The surface we're looking at is a stretch of beta strands and the loops around them, with valines and histidines set among charged and polar side chains. It belongs to a DUF2188 domain-containing protein from Saccharopolyspora, and the binder covering it is a nanobody of 121 residues.

Here is the target, which may be one domain of the full protein: MAERHVVRDHAEGTWKVVDASTGKTESRTRTQAGAIAEAADKARRTGGGDVVIHGFDGEVNEKRTVAPAT

And here is the starting nanobody: QVQLQESGGGLVQPGGSLRLSCAASGFTFSSYWMSWVRQAPGEGREWVSSISRGGGYTYYADSVKGRFTIARDNVKNTLYLLMDSLKSDDTAVYYCARWNLGSSSDGFDYWGQGTQVTVSS

Backbone model:
């Protein structure tokens, strides 16, 4: 199953899309909203999956289930 | 020095249970997400489960959902994997790994040496 995290990188001042299965960053954006959009788009294109959204403090705020593209 | 030491593996029959432990030292354990990753003979590493810093959020690979439970004790600096309803496909070396989620570095940056779990009749 594909699971991605949207996480703040405080040191760089960016937001990251991180693949849960490898622990590695897939992309970076300037805003949380941009990272959420990228994570959801990647999930749609790869058969759907969950996006775990972290707040500025690093705590999980929300988990979204993204349906695959039709 | 960051150290992770797994224990609790062994030989078990299908349908059996085991509890794995991972003792952490040399870092602030409660500041990190932690993961279990396994590797069967001749295969690549397969992510199993992850847990948030405080333990409030847990995530599982589809192959183990409903059978495995990840937990942590931030007072004892210990990560756990409770494995129930074990199948032969669960045979692997199980590693605990520190996930540097939210840092500038990527990936699982420190790993234990692993503990062998063998499920056979």

Numbering runs sequentially along each chain and follows no antibody scheme. Nothing here is measured in a lab: the structures are computed, and so is every effect. Each trial alters the best design so far, which we'll call the parent sequence, and is compared with it. Changes carry forward only when they improve on that parent.

We begin in the binder's CDR2 with Y57W. The tyrosine rests against target V60 and hydrogen-bonds to its backbone. Introduce Y57W and what you get is no real shift in predicted binding. Tryptophan keeps the contact without the hydrogen bond, so that bond may be dispensable, or the larger ring may compensate. The parent sequence stays.

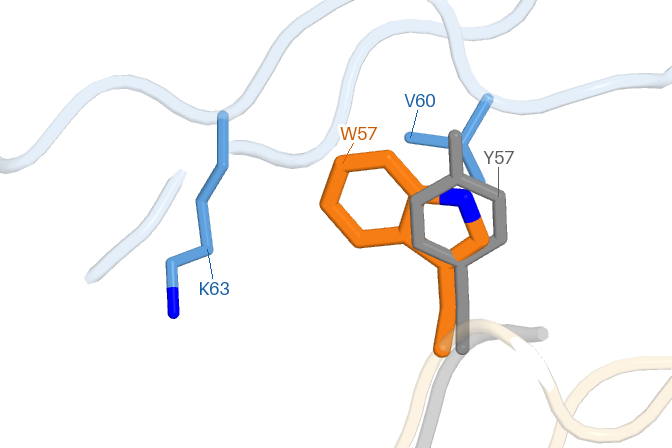
Y57W beside target V60 and K63, with the old side chain gray, the new one orange and target residues blue. Dashes in these pictures mark polar contacts in a single prediction; the text counts only contacts that most of the models share.

Next is Y57H/S105D, which replaces the same tyrosine along with a CDR3 serine that grazes target K16. The pair strengthens predicted binding and is carried forward. H57 still lies against target V60, and D105 has no lasting contact. Its neighbour D106, though, gains a salt bridge with target K16 and trades contact with K24 for V18. That bridge may explain the gain, but we can't credit either change alone.

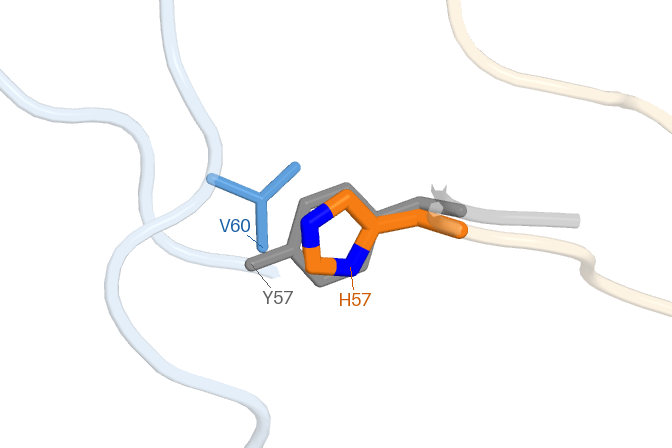
Y57H next to target V60.

Now W99N, in CDR3. The tryptophan lies across target H5, V18, A20 and G23, and hydrogen-bonds to the G23 backbone. Engineered into the parent sequence, W99N greatly loosens predicted binding. The nanobody can no longer be placed reliably, probably because asparagine covers so little of that patch.

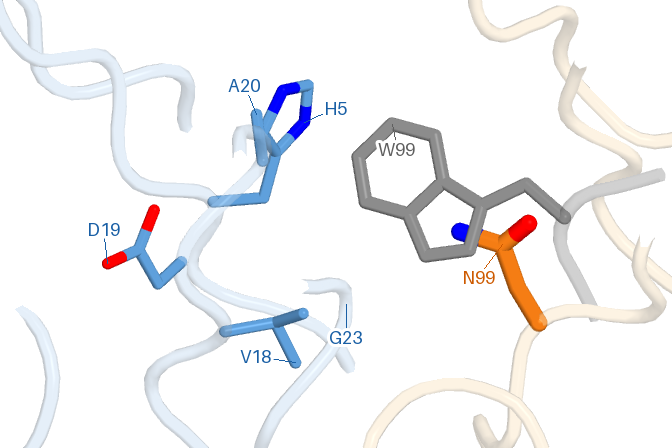
W99N among target H5, V18, D19, A20 and G23.

Further along the loop comes D106T/G107A. The aspartate pairs with target K16, touches V18 and hydrogen-bonds to T25, while the glycine bonds backbone to backbone with target G23. The prediction for this binder is that it binds far worse. Its position is uncertain, so we can only infer a cause: the lost charge, crowding at the glycine, or both.

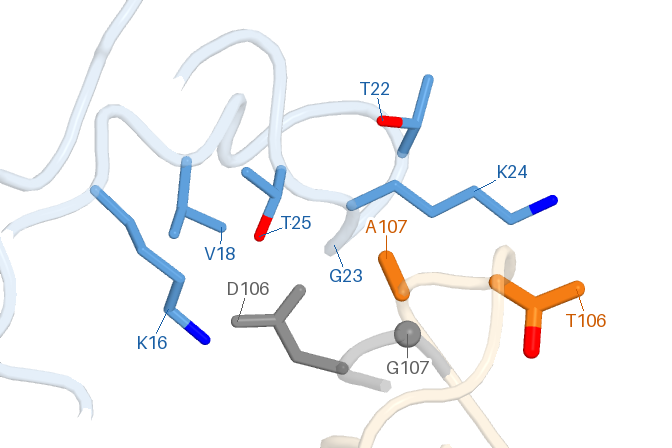
D106T/G107A laid onto the parent's pose, with target K16, V18 and T22 through T25.

With H57S, we replace the ring that leans on target V60. If the binder takes on this change, its engagement with the target is expected to be severely impaired. No dependable arrangement emerges. Tyrosine, tryptophan and histidine all reach that valine, and serine may simply be too small to cover it.

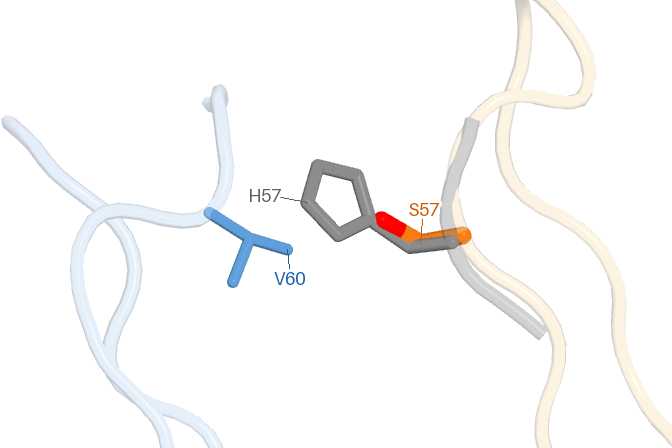
H57S beside target V60.

S104A removes a CDR3 hydroxyl that hydrogen-bonds to target D9, from a residue whose backbone bonds to target R28. Introduce it and you get a decline in predicted binding. The R28 bond survives, but the D9 bond goes, and binder D106 loses its bond to the target's T25 backbone. The hydroxyl seems both to suit the acid and to steady the loop.

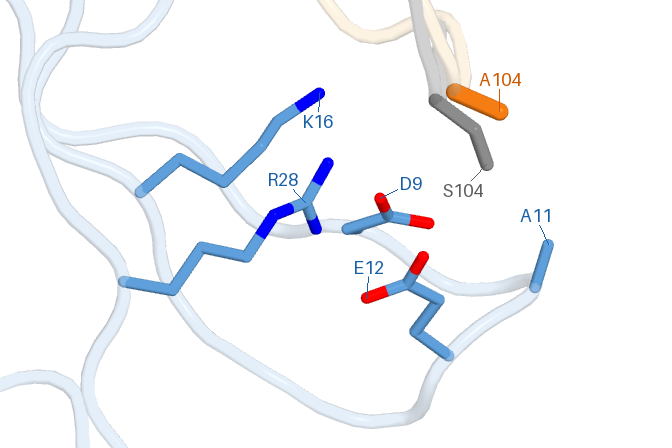
S104A with target D9, A11, E12, K16 and R28.

Consider G107E, at the glycine whose backbone pairs with target G23. This change sharply weakens modelled binding and leaves the complex ill defined. Where backbones approach so closely, there may be no room for a glutamate.

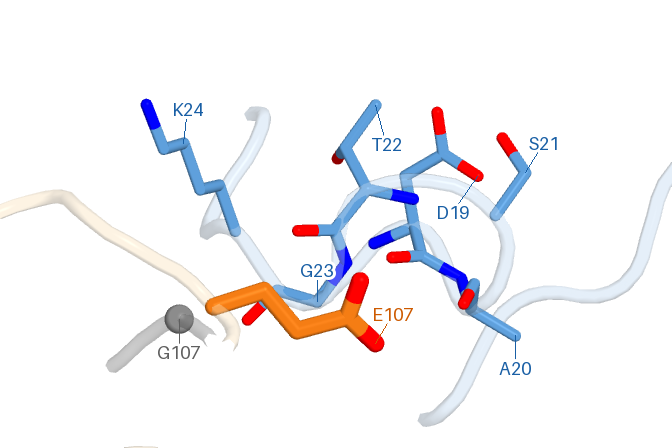
G107E laid onto the parent's pose, beside target D19 through K24.

Y59F/F108Y takes a hydroxyl off one ring and adds one to another. In CDR2, Y59 meets target E3, V52 and K63, and in CDR3, F108 covers target S21, T22 and G23. Built into the parent sequence, the pair tightens predicted binding, and both changes stay. F59 contacts target E3, H5 and V52. Y108 keeps T22 and G23 and adds a hydrogen bond to the target's A20 backbone, while binder L101 loses touch with target H5. The new bond could help, as could a less polar ring beside a valine, and this trial doesn't separate them.

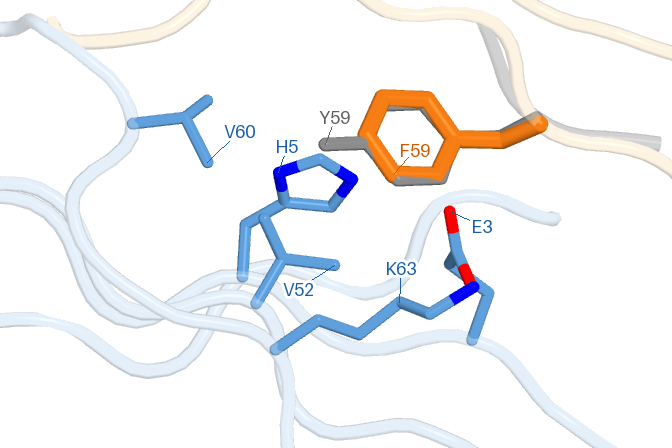
Y59F with target E3, H5, V52, V60 and K63.

Now take S103E/D106N. Both original residues engage target K16, the serine through its backbone and the aspartate through its charge, and the aspartate also holds target V18 and T25. Together these changes make the nanobody bind far worse in the prediction. E103 only brushes target K16, and N106 only brushes K24. Binder D105 takes over the K16 salt bridge and bonds to the target's T25 backbone, but sits near the like charge of target D9. Meanwhile, binder S104 and G107 lose their hydrogen bonds to the target. Moving the negative charge appears to rearrange the loop, though either change could be responsible.

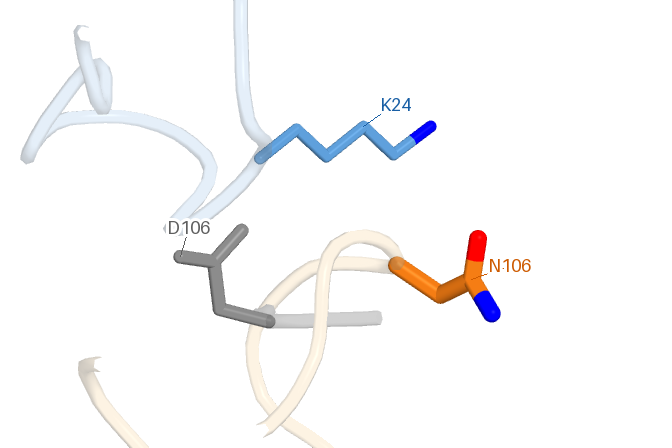
D106N near target K24, with the old binder laid onto the new pose.

W99Y puts a different aromatic where tryptophan spans target H5, V18, A20 and G23. If the binder takes it on, predicted engagement is badly impaired, with no trustworthy placement. Since asparagine fares poorly too, this site probably needs the indole's particular breadth and hydrogen-bond geometry.

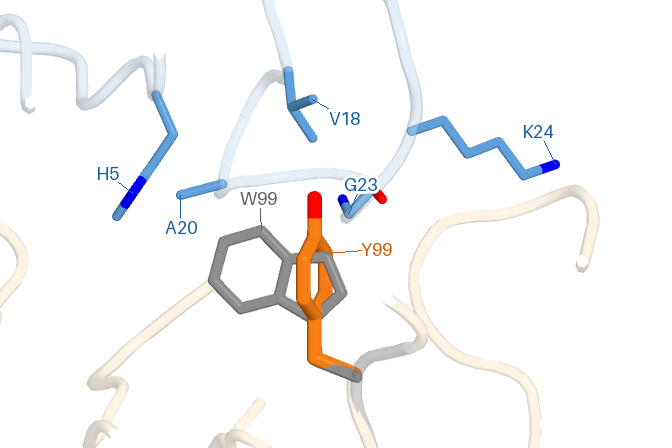
W99Y laid onto the parent's pose, with target H5, V18, A20, G23 and K24.

L101I shifts the branch point of a CDR3 side chain that sits on target V7 and V18. Introduce it and you get an improvement in predicted binding, so it joins the parent sequence. Isoleucine contacts target H5 and V7, and its backbone bonds to K16. Nearby, binder S104 gains target E12, and binder D106 moves off target V18 onto K24 and T25. Size and greasiness are unchanged, so shape is the likely cause, perhaps by seating the loop better.

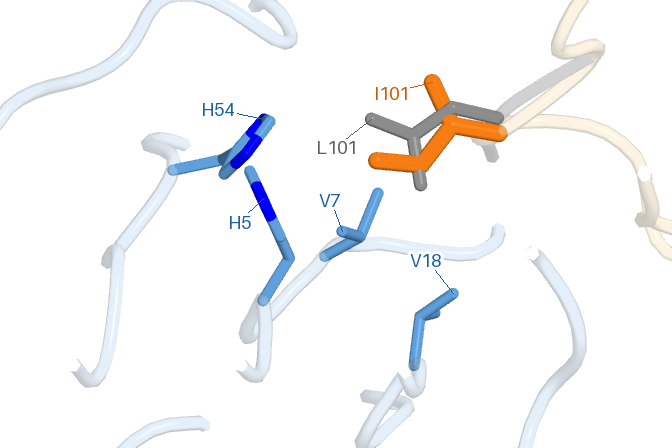
L101I among target H5, V7, V18 and H54.

W33S/S103Q alters two loops. The CDR1 tryptophan rests on target H5, H54 and V60, and the CDR3 serine's backbone bonds to target K16. The pair greatly weakens computed binding, and we have no reliable complex to inspect. Losing the large ring is a plausible cause, but the glutamine may contribute.

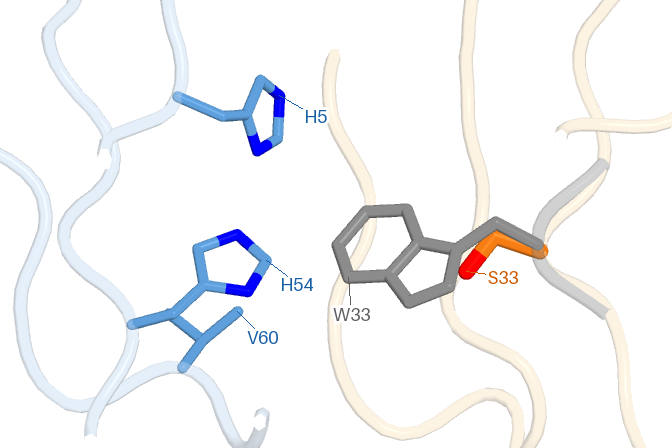
W33S laid onto the parent's pose, with target H5, H54 and V60.

G107L brings a hydrophobic side chain to the backbone contact with target G23. Engineered into the parent sequence, it loosens predicted binding drastically, and the placement becomes uncertain. Leucine fares like glutamate, which suggests a problem of space or backbone shape, whatever the polarity.

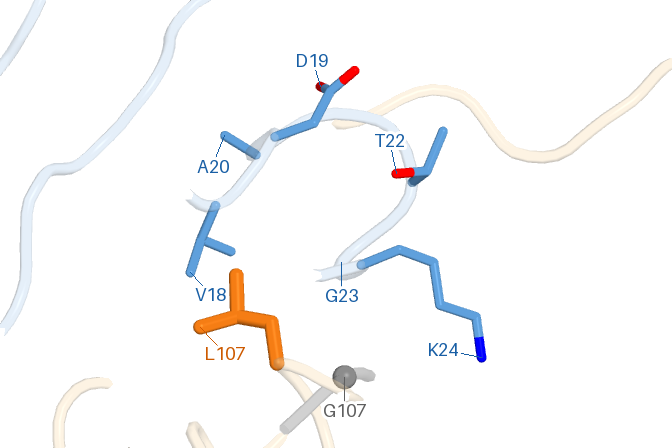
G107L with target V18, D19, A20, T22, G23 and K24.

W33L changes only the tryptophan over target H5, H54 and V60. The prediction is a nanobody that binds far worse. Leucine just skims H54, so being hydrophobic apparently isn't enough. A broad, flat ring seems necessary to span those histidines and the valine.

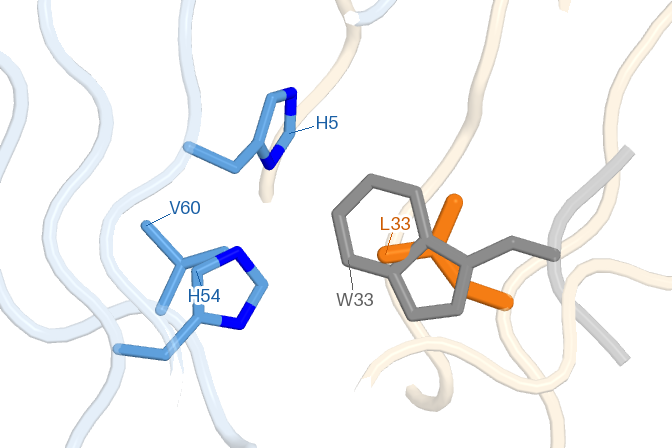
W33L facing target H5, H54 and V60.

S104L replaces the serine that bonds to target D9 and R28 and now also touches E12. With this change, the binder's engagement is expected to be impaired. Leucine keeps E12 and the backbone bond to R28 but can't bond to D9. Binder I101 gains target V18, while binder D106 sits less snugly against target K24 and T25. A smaller and a larger replacement both fall short, which points to the missing hydroxyl.

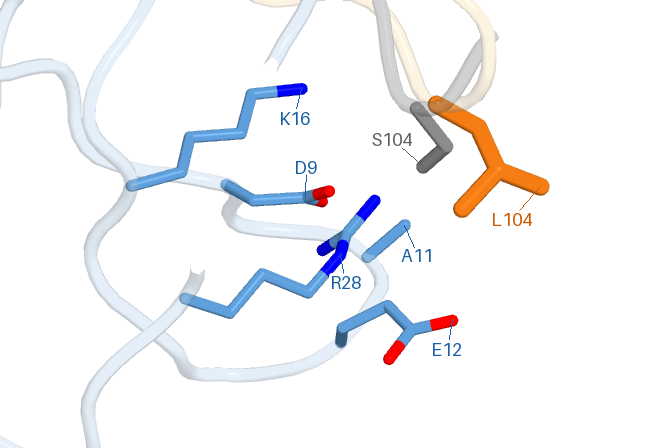
S104L with target D9, A11, E12, K16 and R28.

H57Y/D109N restores tyrosine where histidine meets target V60, and neutralizes a CDR3 aspartate with no lasting target contact. Introduce both and you get a steep decline in predicted binding. Y57 still touches V60. Binder R53 gains a salt bridge with target E59, and binder K65 loses one with target D50. These contacts don't explain so large a drop. D109 might support the loop from within, but it isn't tested alone.

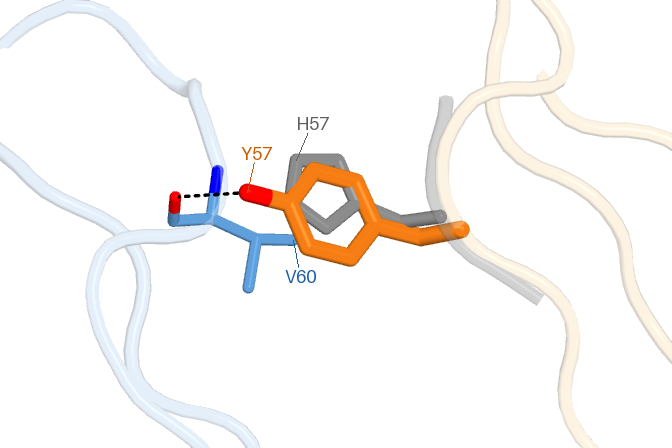
H57Y beside target V60.

In H57R/F59Y, both old residues touch target V60, and the phenylalanine also reaches target E3, H5, V52 and K63. The pair strongly weakens predicted binding, leaving no convincing arrangement. Earlier parents accommodate Y59, so suspicion falls on the flexible, charged arginine, although this trial doesn't isolate it.

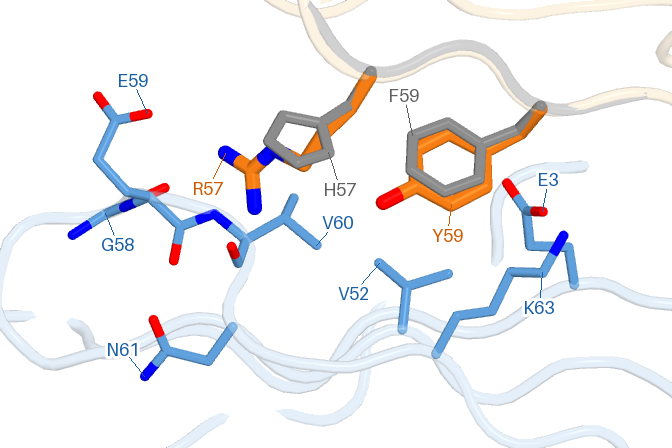
H57R/F59Y laid onto the parent's pose, with target E3, V52, G58 through N61, and K63.

G102F adds a ring to a CDR3 glycine that makes only glancing contact with target V7, R8 and K16. Engineered into the parent sequence, it tightens predicted binding and is kept. Phenylalanine settles against target V7 and G58, probably covering surface that glycine leaves open. Binder R53 gains the salt bridge to target E59, and binder K65 loses the one to target D50. That same exchange accompanies H57Y/D109N, so the ring is the likelier explanation.

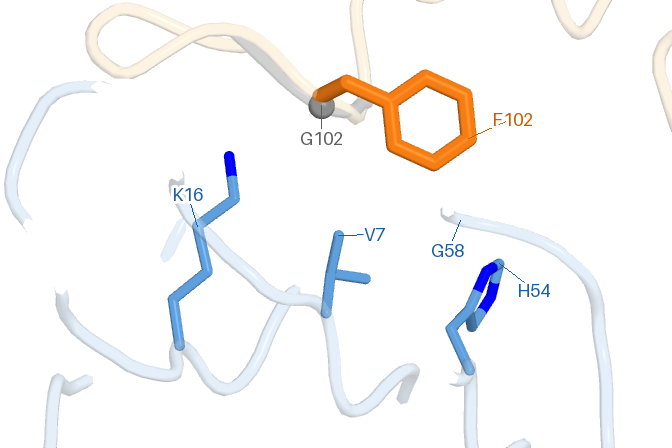
G102F with target V7, K16, H54 and G58.

That brings us to the best design overall, Y57H/Y59F/L101I/G102F/S105D/F108Y. It has a confidently modelled interface and is predicted to bind far better than the start.

Here is its sequence: QVQLQESGGGLVQPGGSLRLSCAASGFTFSSYWMSWVRQAPGEGREWVSSISRGGGHTFYADSVKGRFTIARDNVKNTLYLLMDSLKSDDTAVYYCARWNIFSSDDGYDYWGQGTQVTVSS

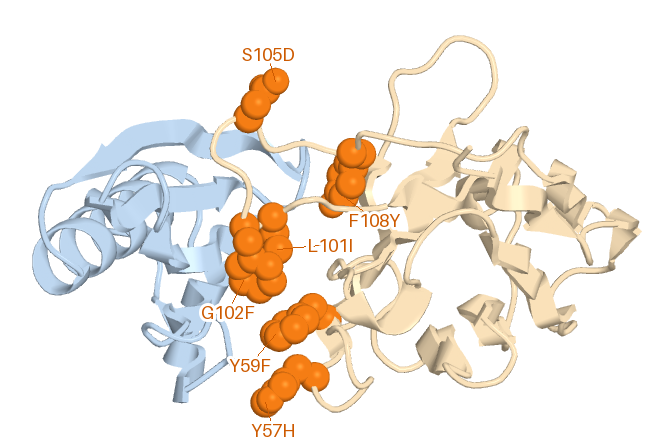
The whole final complex, with the target pale blue, the binder pale orange and side chains that differ from the start as orange spheres.

So what does this target want? The predictions favor broad rings over its histidines and valines, with binder W33 on target H5, H54 and V60, and binder W99 on target H5, V18, A20 and G23. They favor binder I101 and F102 around target V7, and a ring at binder position 57 against target V60. Binder F59 and Y108 are favored as a pair, as are H57 and D105.

The polar side of the interface rests largely on CDR3. There the predictions favor a serine at 104 for target D9, a glycine at 107 for the backbone of target G23 and, on the evidence of paired changes, an aspartate at 106 for target K16 and T25. What they argue against is shrinking either of those tryptophans, cutting position 57 down to serine, removing the hydroxyl at 104, or giving position 107 a side chain.